Q: How does a small protein grip a site that combines an exposed strand edge, which needs hydrogen-bond partners, with both greasy and charged side chains? The target is a DUF4230 domain-containing protein from unclassified Alphaproteobacteria, and the binder is a 65-residue minibinder.

Target: MGVTLATGDRLNKLLRPGPDAATVADASLKALRKQARLTVLSARFTAVITSTQTRIGLFTGSKTLIVPGNVRYELDWNKVAADDVVWNPATRTLNVAVPAPELAGPEVDLAAARELRAGSLLFALTDAESQLDDANRREVNDALLNQARAPALTEMARQAEIEAIQRTFLLPLTAAGFADARVVVQIKA

Starting binder: EPFDEEEVDRQVEEAMEAIEEAGENTFVAYMIPAPPDLDDEEIEEFDDYVVERIEEYLEEEEEER

Predicted starting complex, target first:
Amino acid sequence: MGVTLATGDRLNKLLRPGPDAATVADASLKALRKQARLTVLSARFTAVITSTQTRIGLFTGSKTLIVPGNVRYELDWNKVAADDVVWNPATRTLNVAVPAPELAGPEVDLAAARELRAGSLLFALTDAESQLDDANRREVNDALLNQARAPALTEMARQAEIEAIQRTFLLPLTAAGFADARVVVQIKA
Amino acid sequence: EPFDEEEVDRQVEEAMEAIEEAGENTFVAYMIPAPPDLDDEEIEEFDDYVVERIEEYLEEEEEER
């Protein structure tokens, strides 16, 4: 019976193996590389910027600027090679090795800055952008960048990265018939 | 409150103490992160709370010195 193709859909599935899990994962990685970077955590913050100046003679003062800002932690998919995404058929586990999230920012909104002096609140009419020259802005950015590397924030970003990658690969694996697959993420040192 | 006030108080105190230990630096910057998932109104409450705690800290320092 060379024409028992009446159940063509079922027979095609039996005669054509579906993509294996390694092929699904590889295709998923290629698609993700087209996105280039993924923000795994975006952290809103309030920056406290203080300047204390002592002048000999007539004037001594300090200023405190309270400035809203944002910092992002990003995964660069272009730093994930095909060899970093490996399927183990014996354990039905996809092992994904990725770099730690990279900092992008911090960025502060000086136009929204509030100036505070000795118990007085000054609203956004302050000219904070003209008060910080390029060298001071770099110094402020470096200080905030160092604090964005604090263990609490970096651990939060690492956990967010792990969870994002697990969901990213589990969906196509499940859709391809690998609902029992596990995705294990390792963050490279 | 949409954020943990005790944790924000601790972070403000830590920031102000670190700024004081830095001494006569021209500019010292310290980050106080907001909890994730706050909406615009909650972020405004967070910002106002941080300002109030810093204001209180500075008033207390002025009275002691």
């Amino acid at each position: 019976m060379g024409v028992t193709l009446a159940t063509g859909d079922r027979l095609n599935k039996l005669l054509r193996p579906g993509p294996d899990a390694a092929t699904v994962a590889d295709a998923s990685l290629k698609a993700l590389r087209k996105q280039a970077r993924l923000t795994v955590l975006s952290a809103r913050f309030t920056a406290v910027i203080t300047s204390t100046q002592t002048r000999i003679g007539l004037f001594t003062g300090s200023k405190t600027l309270i400035v809203p800002g944002n910092v992002r932690y990003e995964l660069d998919w272009n730093k994930v090679a095909a060899d970093d995404v490996v399927w183990n058929p014996a354990t039905r586990t996809l092992n994904v090795a990725v770099p730690a999230p990279e900092l992008a920012g911090p960025e502060v909104d000086l136009a929204a800055a509030r100036e505070l002096r000795a118990g007085s609140l000054l609203f956004a009419l302050t000219d904070a952008e003209s008060q910080l020259d390029d060298a001071n802005r770099r110094e402020v950015n470096d200080a905030l960048l160092n604090q964005a590397r604090a263990p609490a924030l970096t651990e939060m970003a690492r956990q967010a990265e792990i969870e994002a990658i697990q969901r990213t690969f589990l969906l196509p694996l499940t859709a391809a018939g690998f609902a029992d697959a596990r995705v294990v993420v390792q963050i490279k040192a | 409150e949409p954020f943990d006030e005790e944790e924000v108080d601790r972070q403000v105190e830590e920031a102000m103490e670190a700024i004081e230990e830095a001494g006569e630096n021209t500019f010292v910057a310290y980050m106080i992160p907001a909890p994730p998932d706050l909406d615009d109104e909650e972020i405004e409450e967070f910002d106002d709370y941080v300002v109030e705690r810093i204001e209180e800290y500075l008033e207390e320092e002025e009275e002691e010195r």

A: The starting binder pairs its own strand with that edge and lays helices alongside. All structures and outcomes here are computed, not measured.

Q: With that design as the baseline, does valine 51 to tryptophan make the binder less effective?

A: No, it is predicted to be about equally effective. This helix position already touches the target's Ile66 and Arg114. The larger ring also reaches Glu115 and Leu116, without evident benefit.

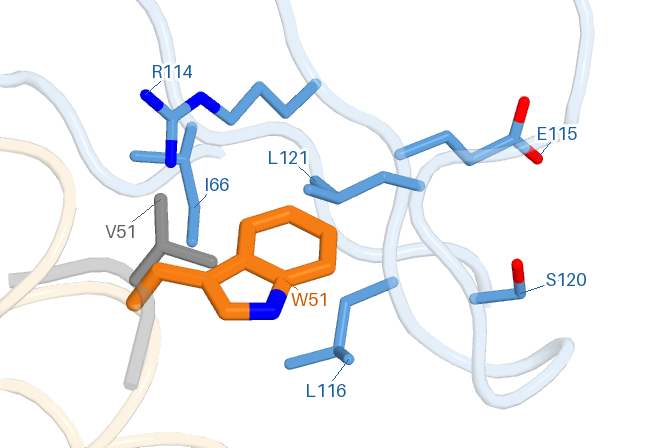
Valine 51 to tryptophan near target Ile66, Arg114 and Leu116, with the old side chain gray, the new one orange and target residues blue. Only one of the repeated predictions is pictured each time, with dashes for its possible hydrogen bonds; the text follows the consensus of the predictions, so the two can differ.

Q: Can tyrosine 30 to histidine be regarded as beneficial?

A: Yes, it is predicted to help, and becomes the baseline. This strand position keeps its backbone hydrogen bond with target Val48 and loses packing against Gln147, so the contacts leave the gain unexplained.

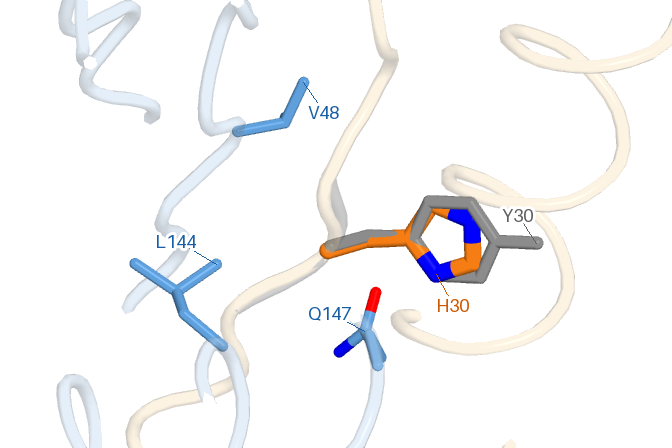
Tyrosine 30 to histidine beside target Val48 and Gln147.

Q: Will glutamate 24 to tyrosine, histidine 30 to glutamate and proline 33 to isoleucine let the binder engage more strongly?

A: No, less strongly, by prediction. Ile33 adds packing on target Phe45, and positions 24 and 30 change little in their contacts. However, binder Ala34 loses its backbone bond with target Arg44, suggesting a loosened end of the strand pairing.

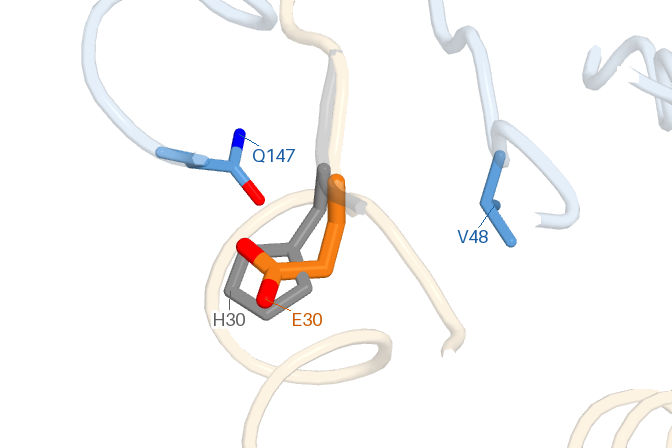
Histidine 30 to glutamate beside target Val48 and Gln147.

Q: What's the verdict on glutamate 24 to proline, proline 33 to glutamine and aspartate 37 to asparagine?

A: Favourable: predicted binding improves, and all three enter the baseline. Gln33 trades packing on target Leu153 for a hydrogen bond to the Arg44 backbone. Loop residue 37, previously unengaged, now bonds to target Ser42, while Pro24 only grazes Thr52. Extended hydrogen bonding may explain the shared gain.

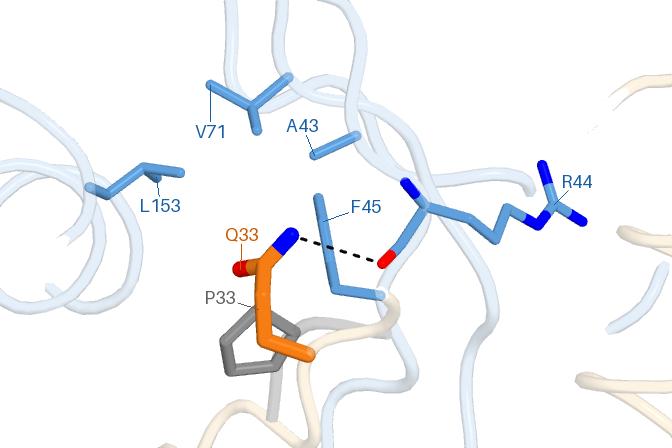
Proline 33 to glutamine near target Arg44, Phe45 and Leu153.

Q: Say what isoleucine 32 to aspartate, glutamine 33 to leucine and glutamate 55 to arginine do to the interaction.

A: They loosen it greatly in the model. Position 32 loses its backbone bond with target Thr46, Leu33 swaps the Arg44 bond for Leu153 packing, and Arg55 merely brushes Leu116. Aspartate generally suits strands poorly, which may contribute.

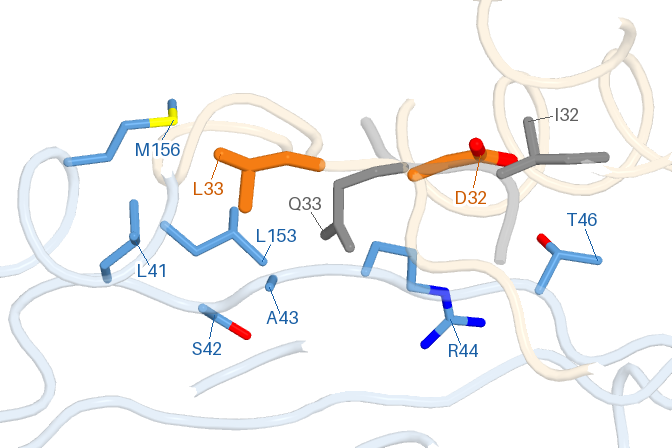
Glutamine 33 to leucine and isoleucine 32 to aspartate near target Arg44, Thr46 and Leu153.

Q: What is the expected outcome of isoleucine 19 to glutamine, phenylalanine 46 to glutamine and leucine 58 to tyrosine?

A: Probably diminished binding. Among these helix residues, Gln19 gives up target Val48 while bonding to Thr52, Gln46 loses Arg44 and Phe45, and Tyr58 leaves Leu116 for Ser62, Thr64 and Ala118. The new contacts apparently fail to repay the lost nonpolar packing.

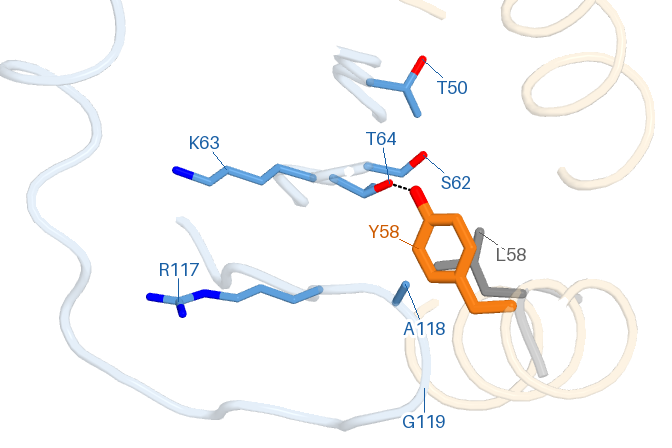
Leucine 58 to tyrosine near target Ser62, Thr64 and Ala118, with the old binder laid onto the new pose.

Q: Do alanine 29 to arginine and arginine 65 to glutamine make the binder less effective?

A: Yes, less effective, as modelled. Arg29 gains a salt bridge with target Glu139 but loses alanine's contacts with Leu144 and Gln147, and the binder's bonds to Thr52 from residues 23 and 25 disappear. Position 65 has no steady target contact either way.

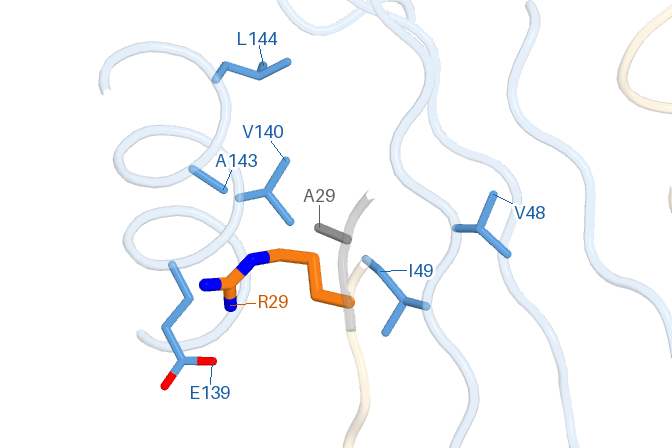
Alanine 29 to arginine near target Glu139, Ala143 and Leu144.

Q: Can phenylalanine 46 to arginine, valine 51 to glutamate and glutamate 62 to valine be considered beneficial?

A: No, they are predicted to be highly detrimental. Arg46 bonds to target Thr46 instead of packing on Arg44 and Phe45, Glu51 forms a salt bridge with Arg114, and Val62 stays unengaged. Putting charges into formerly nonpolar packing may cost more than these bonds return.

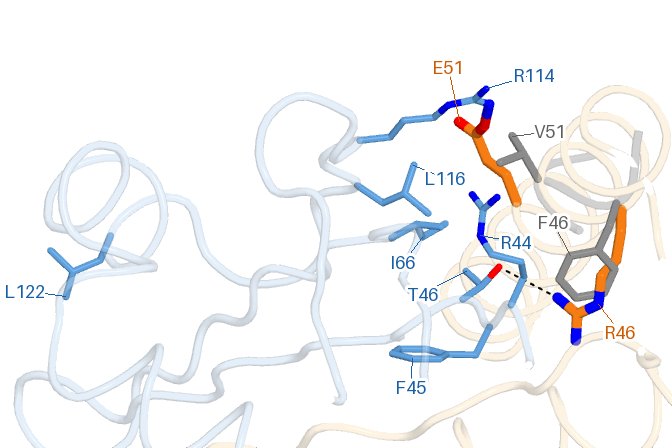
Valine 51 to glutamate and phenylalanine 46 to arginine near target Arg44, Thr46 and Arg114.

Q: Will asparagine 25 to glycine and arginine 65 to glutamine strengthen engagement?

A: No, weaker engagement is predicted. Gly25 keeps its backbone bond to target Thr52, but binder residues 23 and 26 lose theirs. Gln65 is again unengaged, and neither substitution can be blamed alone.

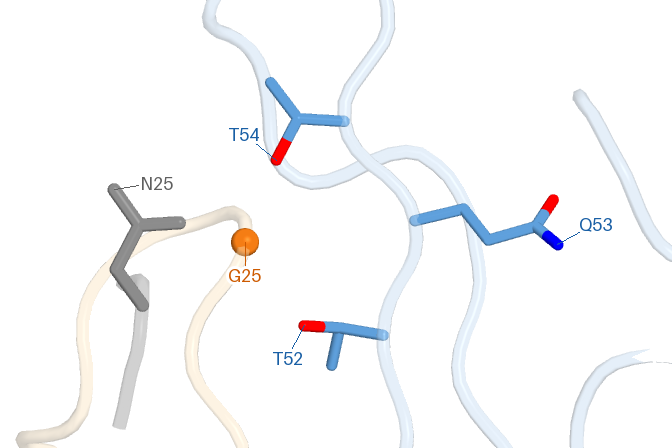
Asparagine 25 to glycine beside target Thr52, Gln53 and Thr54.

Q: What's the verdict on phenylalanine 27 to arginine, alanine 29 to arginine and methionine 31 to valine?

A: Favourable, with better predicted binding, so this becomes the baseline. Both arginines form salt bridges with target Glu139. Arg27 also hydrogen-bonds to Ser51 and Asn136, where phenylalanine packed on Ser51 and Val140. The smaller Val31 retains packing on target Phe45, Leu144 and Gln147. Charge pairing beside a preserved nonpolar contact plausibly helps, and Arg29 is evidently compatible with improvement in this company.

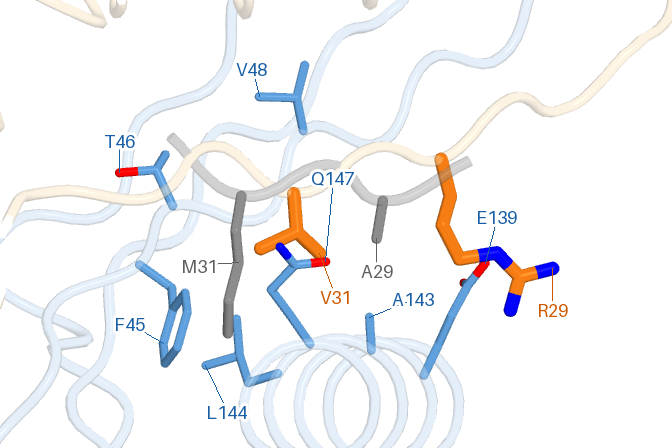
Methionine 31 to valine and alanine 29 to arginine near target Phe45, Glu139 and Leu144.

Q: Say what valine 31 to lysine does to the interaction.

A: It is predicted to loosen it severely, leaving no reliable binding arrangement. Valine nestles among target Phe45, Ala143, Leu144 and Gln147, a mostly nonpolar site where a charge would probably go uncompensated.

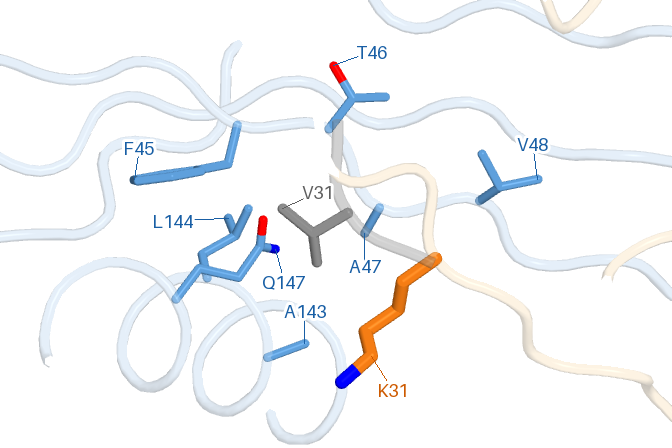
Valine 31 to lysine among target Phe45, Ala143, Leu144 and Gln147.

Q: What is the expected outcome of asparagine 25 to glycine and isoleucine 43 to glutamate?

A: Probably improved binding, and both join the baseline. Glu43, on a helix, keeps isoleucine's packing on target Arg44 while adding a salt bridge to it and a hydrogen bond to Asn70. Gly25 loses bonds to target Thr52 and Thr54, so glutamate seems the likelier contributor, though it is not tested alone.

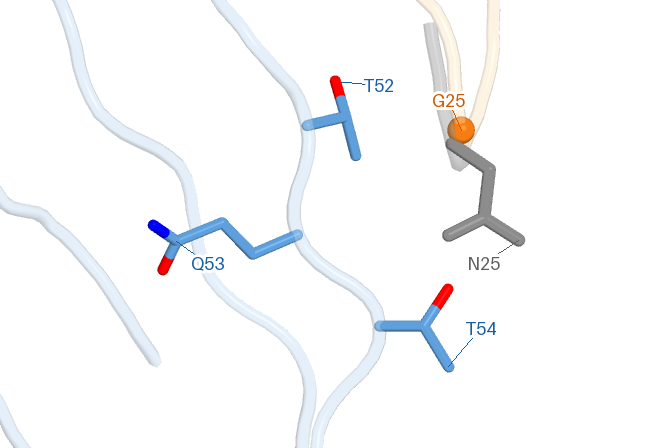
Asparagine 25 to glycine near target Thr52 and Thr54.

Q: Does methionine 16 to phenylalanine make the binder less effective?

A: No, the prediction is about the same, and the baseline stands. Methionine at this helix position has no steady target contact, and the ring only skims target Thr50 and Thr64.

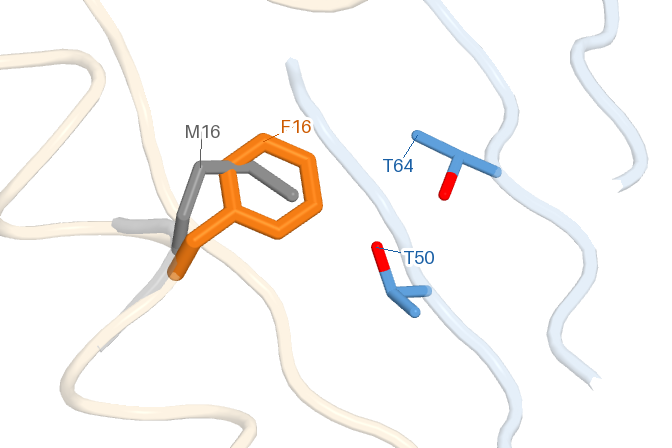
Methionine 16 to phenylalanine near target Thr50 and Thr64.

Q: Can histidine 30 to leucine be regarded as beneficial?

A: No, it is strongly detrimental in the prediction. The backbone bond with target Val48 survives, so the contacts do not account for the loss.

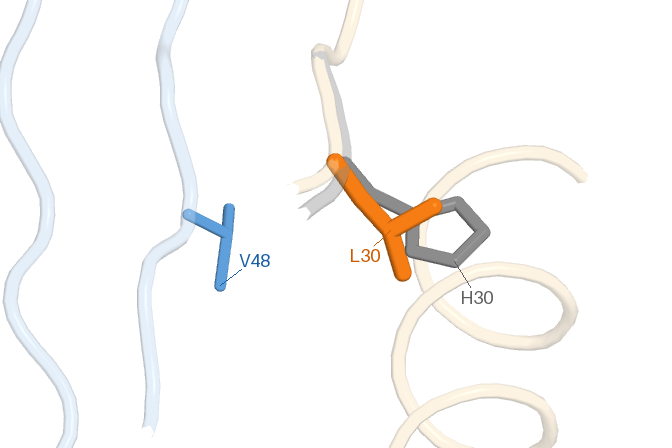
Histidine 30 to leucine beside target Val48.

Q: Will valine 28 to glutamine, isoleucine 32 to serine and leucine 58 to aspartate let the binder engage more strongly?

A: No, far less strongly by prediction, with no trustworthy placement. In the baseline, Val28 and Ile32 pair with target Thr50 and Thr46, while Ile32 packs on Val48 and Leu58 on Leu116. Making all three polar probably undermines both strand and packing.

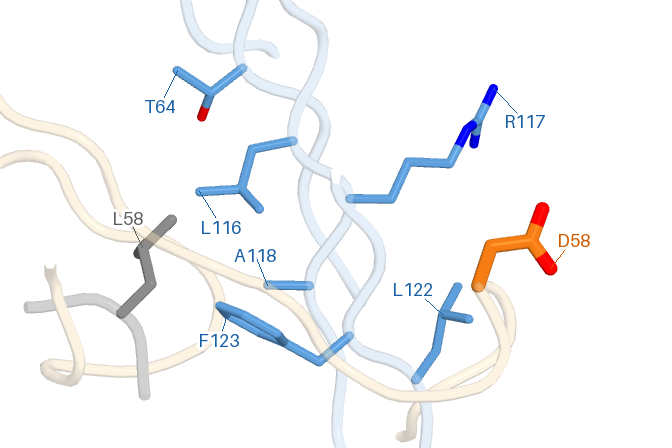
Leucine 58 to aspartate near target Leu116 and Phe123, with the variant laid onto the earlier design's pose.

Q: What's the verdict on isoleucine 19 to leucine and aspartate 47 to proline?

A: Very unfavourable: predicted binding is much weaker, and the pose is uncertain. Ile19 packs on target Thr50 in the baseline, and Asp47 forms a salt bridge with Arg44. Proline cannot supply that charge and may distort its helix, though leucine could also contribute.

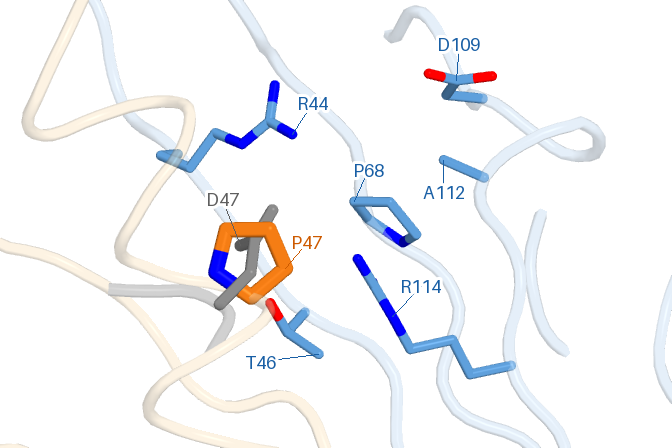
Aspartate 47 to proline near target Arg44, Pro68 and Asp109.

Q: Say what histidine 30 to tyrosine, valine 51 to isoleucine and glutamate 59 to glutamine do to the interaction.

A: Nothing notable; the modelled interaction holds and the baseline stays. Tyr30 keeps the bond with target Val48, Ile51 adds Arg114 to its Ile66 and Leu125 contacts, and Gln59 still touches Phe123. Histidine's earlier advantage may depend on context or be masked here.

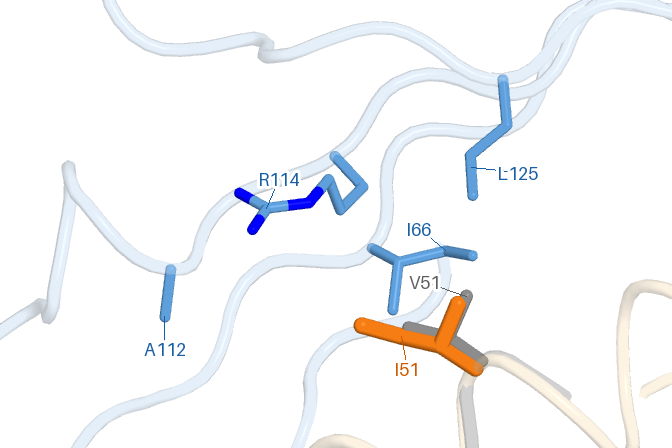
Valine 51 to isoleucine near target Ile66, Arg114 and Leu125.

Q: Which design is best overall?

A: The baseline completed by Gly25 and Glu43, which also carries Pro24, Arg27, Arg29, His30, Val31, Gln33 and Asn37. It is predicted to bind far better than the start, with a confidently modelled interface.

Final binder: EPFDEEEVDRQVEEAMEAIEEAGPGTRVRHVIQAPPNLDDEEEEEFDDYVVERIEEYLEEEEEER

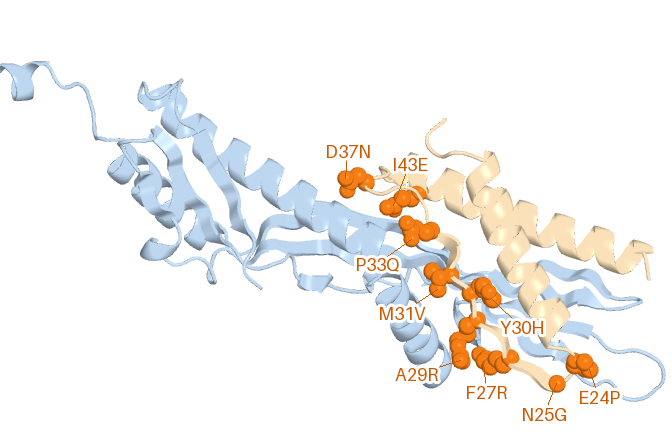
The final complex, with the target pale blue, the binder pale orange and side chains that differ from the start as orange spheres.

Q: What does this target want from a binder?

A: The predictions favor backbone pairing along target Ser42 to Thr52, with strand-friendly Val28 and Ile32 in the binder and a nonpolar residue at 31 facing target Phe45 and Leu144. Binder position 30 does well with histidine and can accommodate tyrosine.

Around that core, they favor Arg27 and Arg29 toward target Glu139, acidic residues at 43 and 47 toward target Arg44, and hydrogen bonding from Gln33 and Asn37. Nonpolar binder residues at 19, 46, 51 and 58 supply helix packing. These preferences come largely from combined substitutions.

The clearest things to avoid are lysine at 31 and leucine at 30. Polar replacements in the nonpolar packing and proline at 47 also accompany predicted losses, while extra bulk at 16 or 51 brings no evident gain.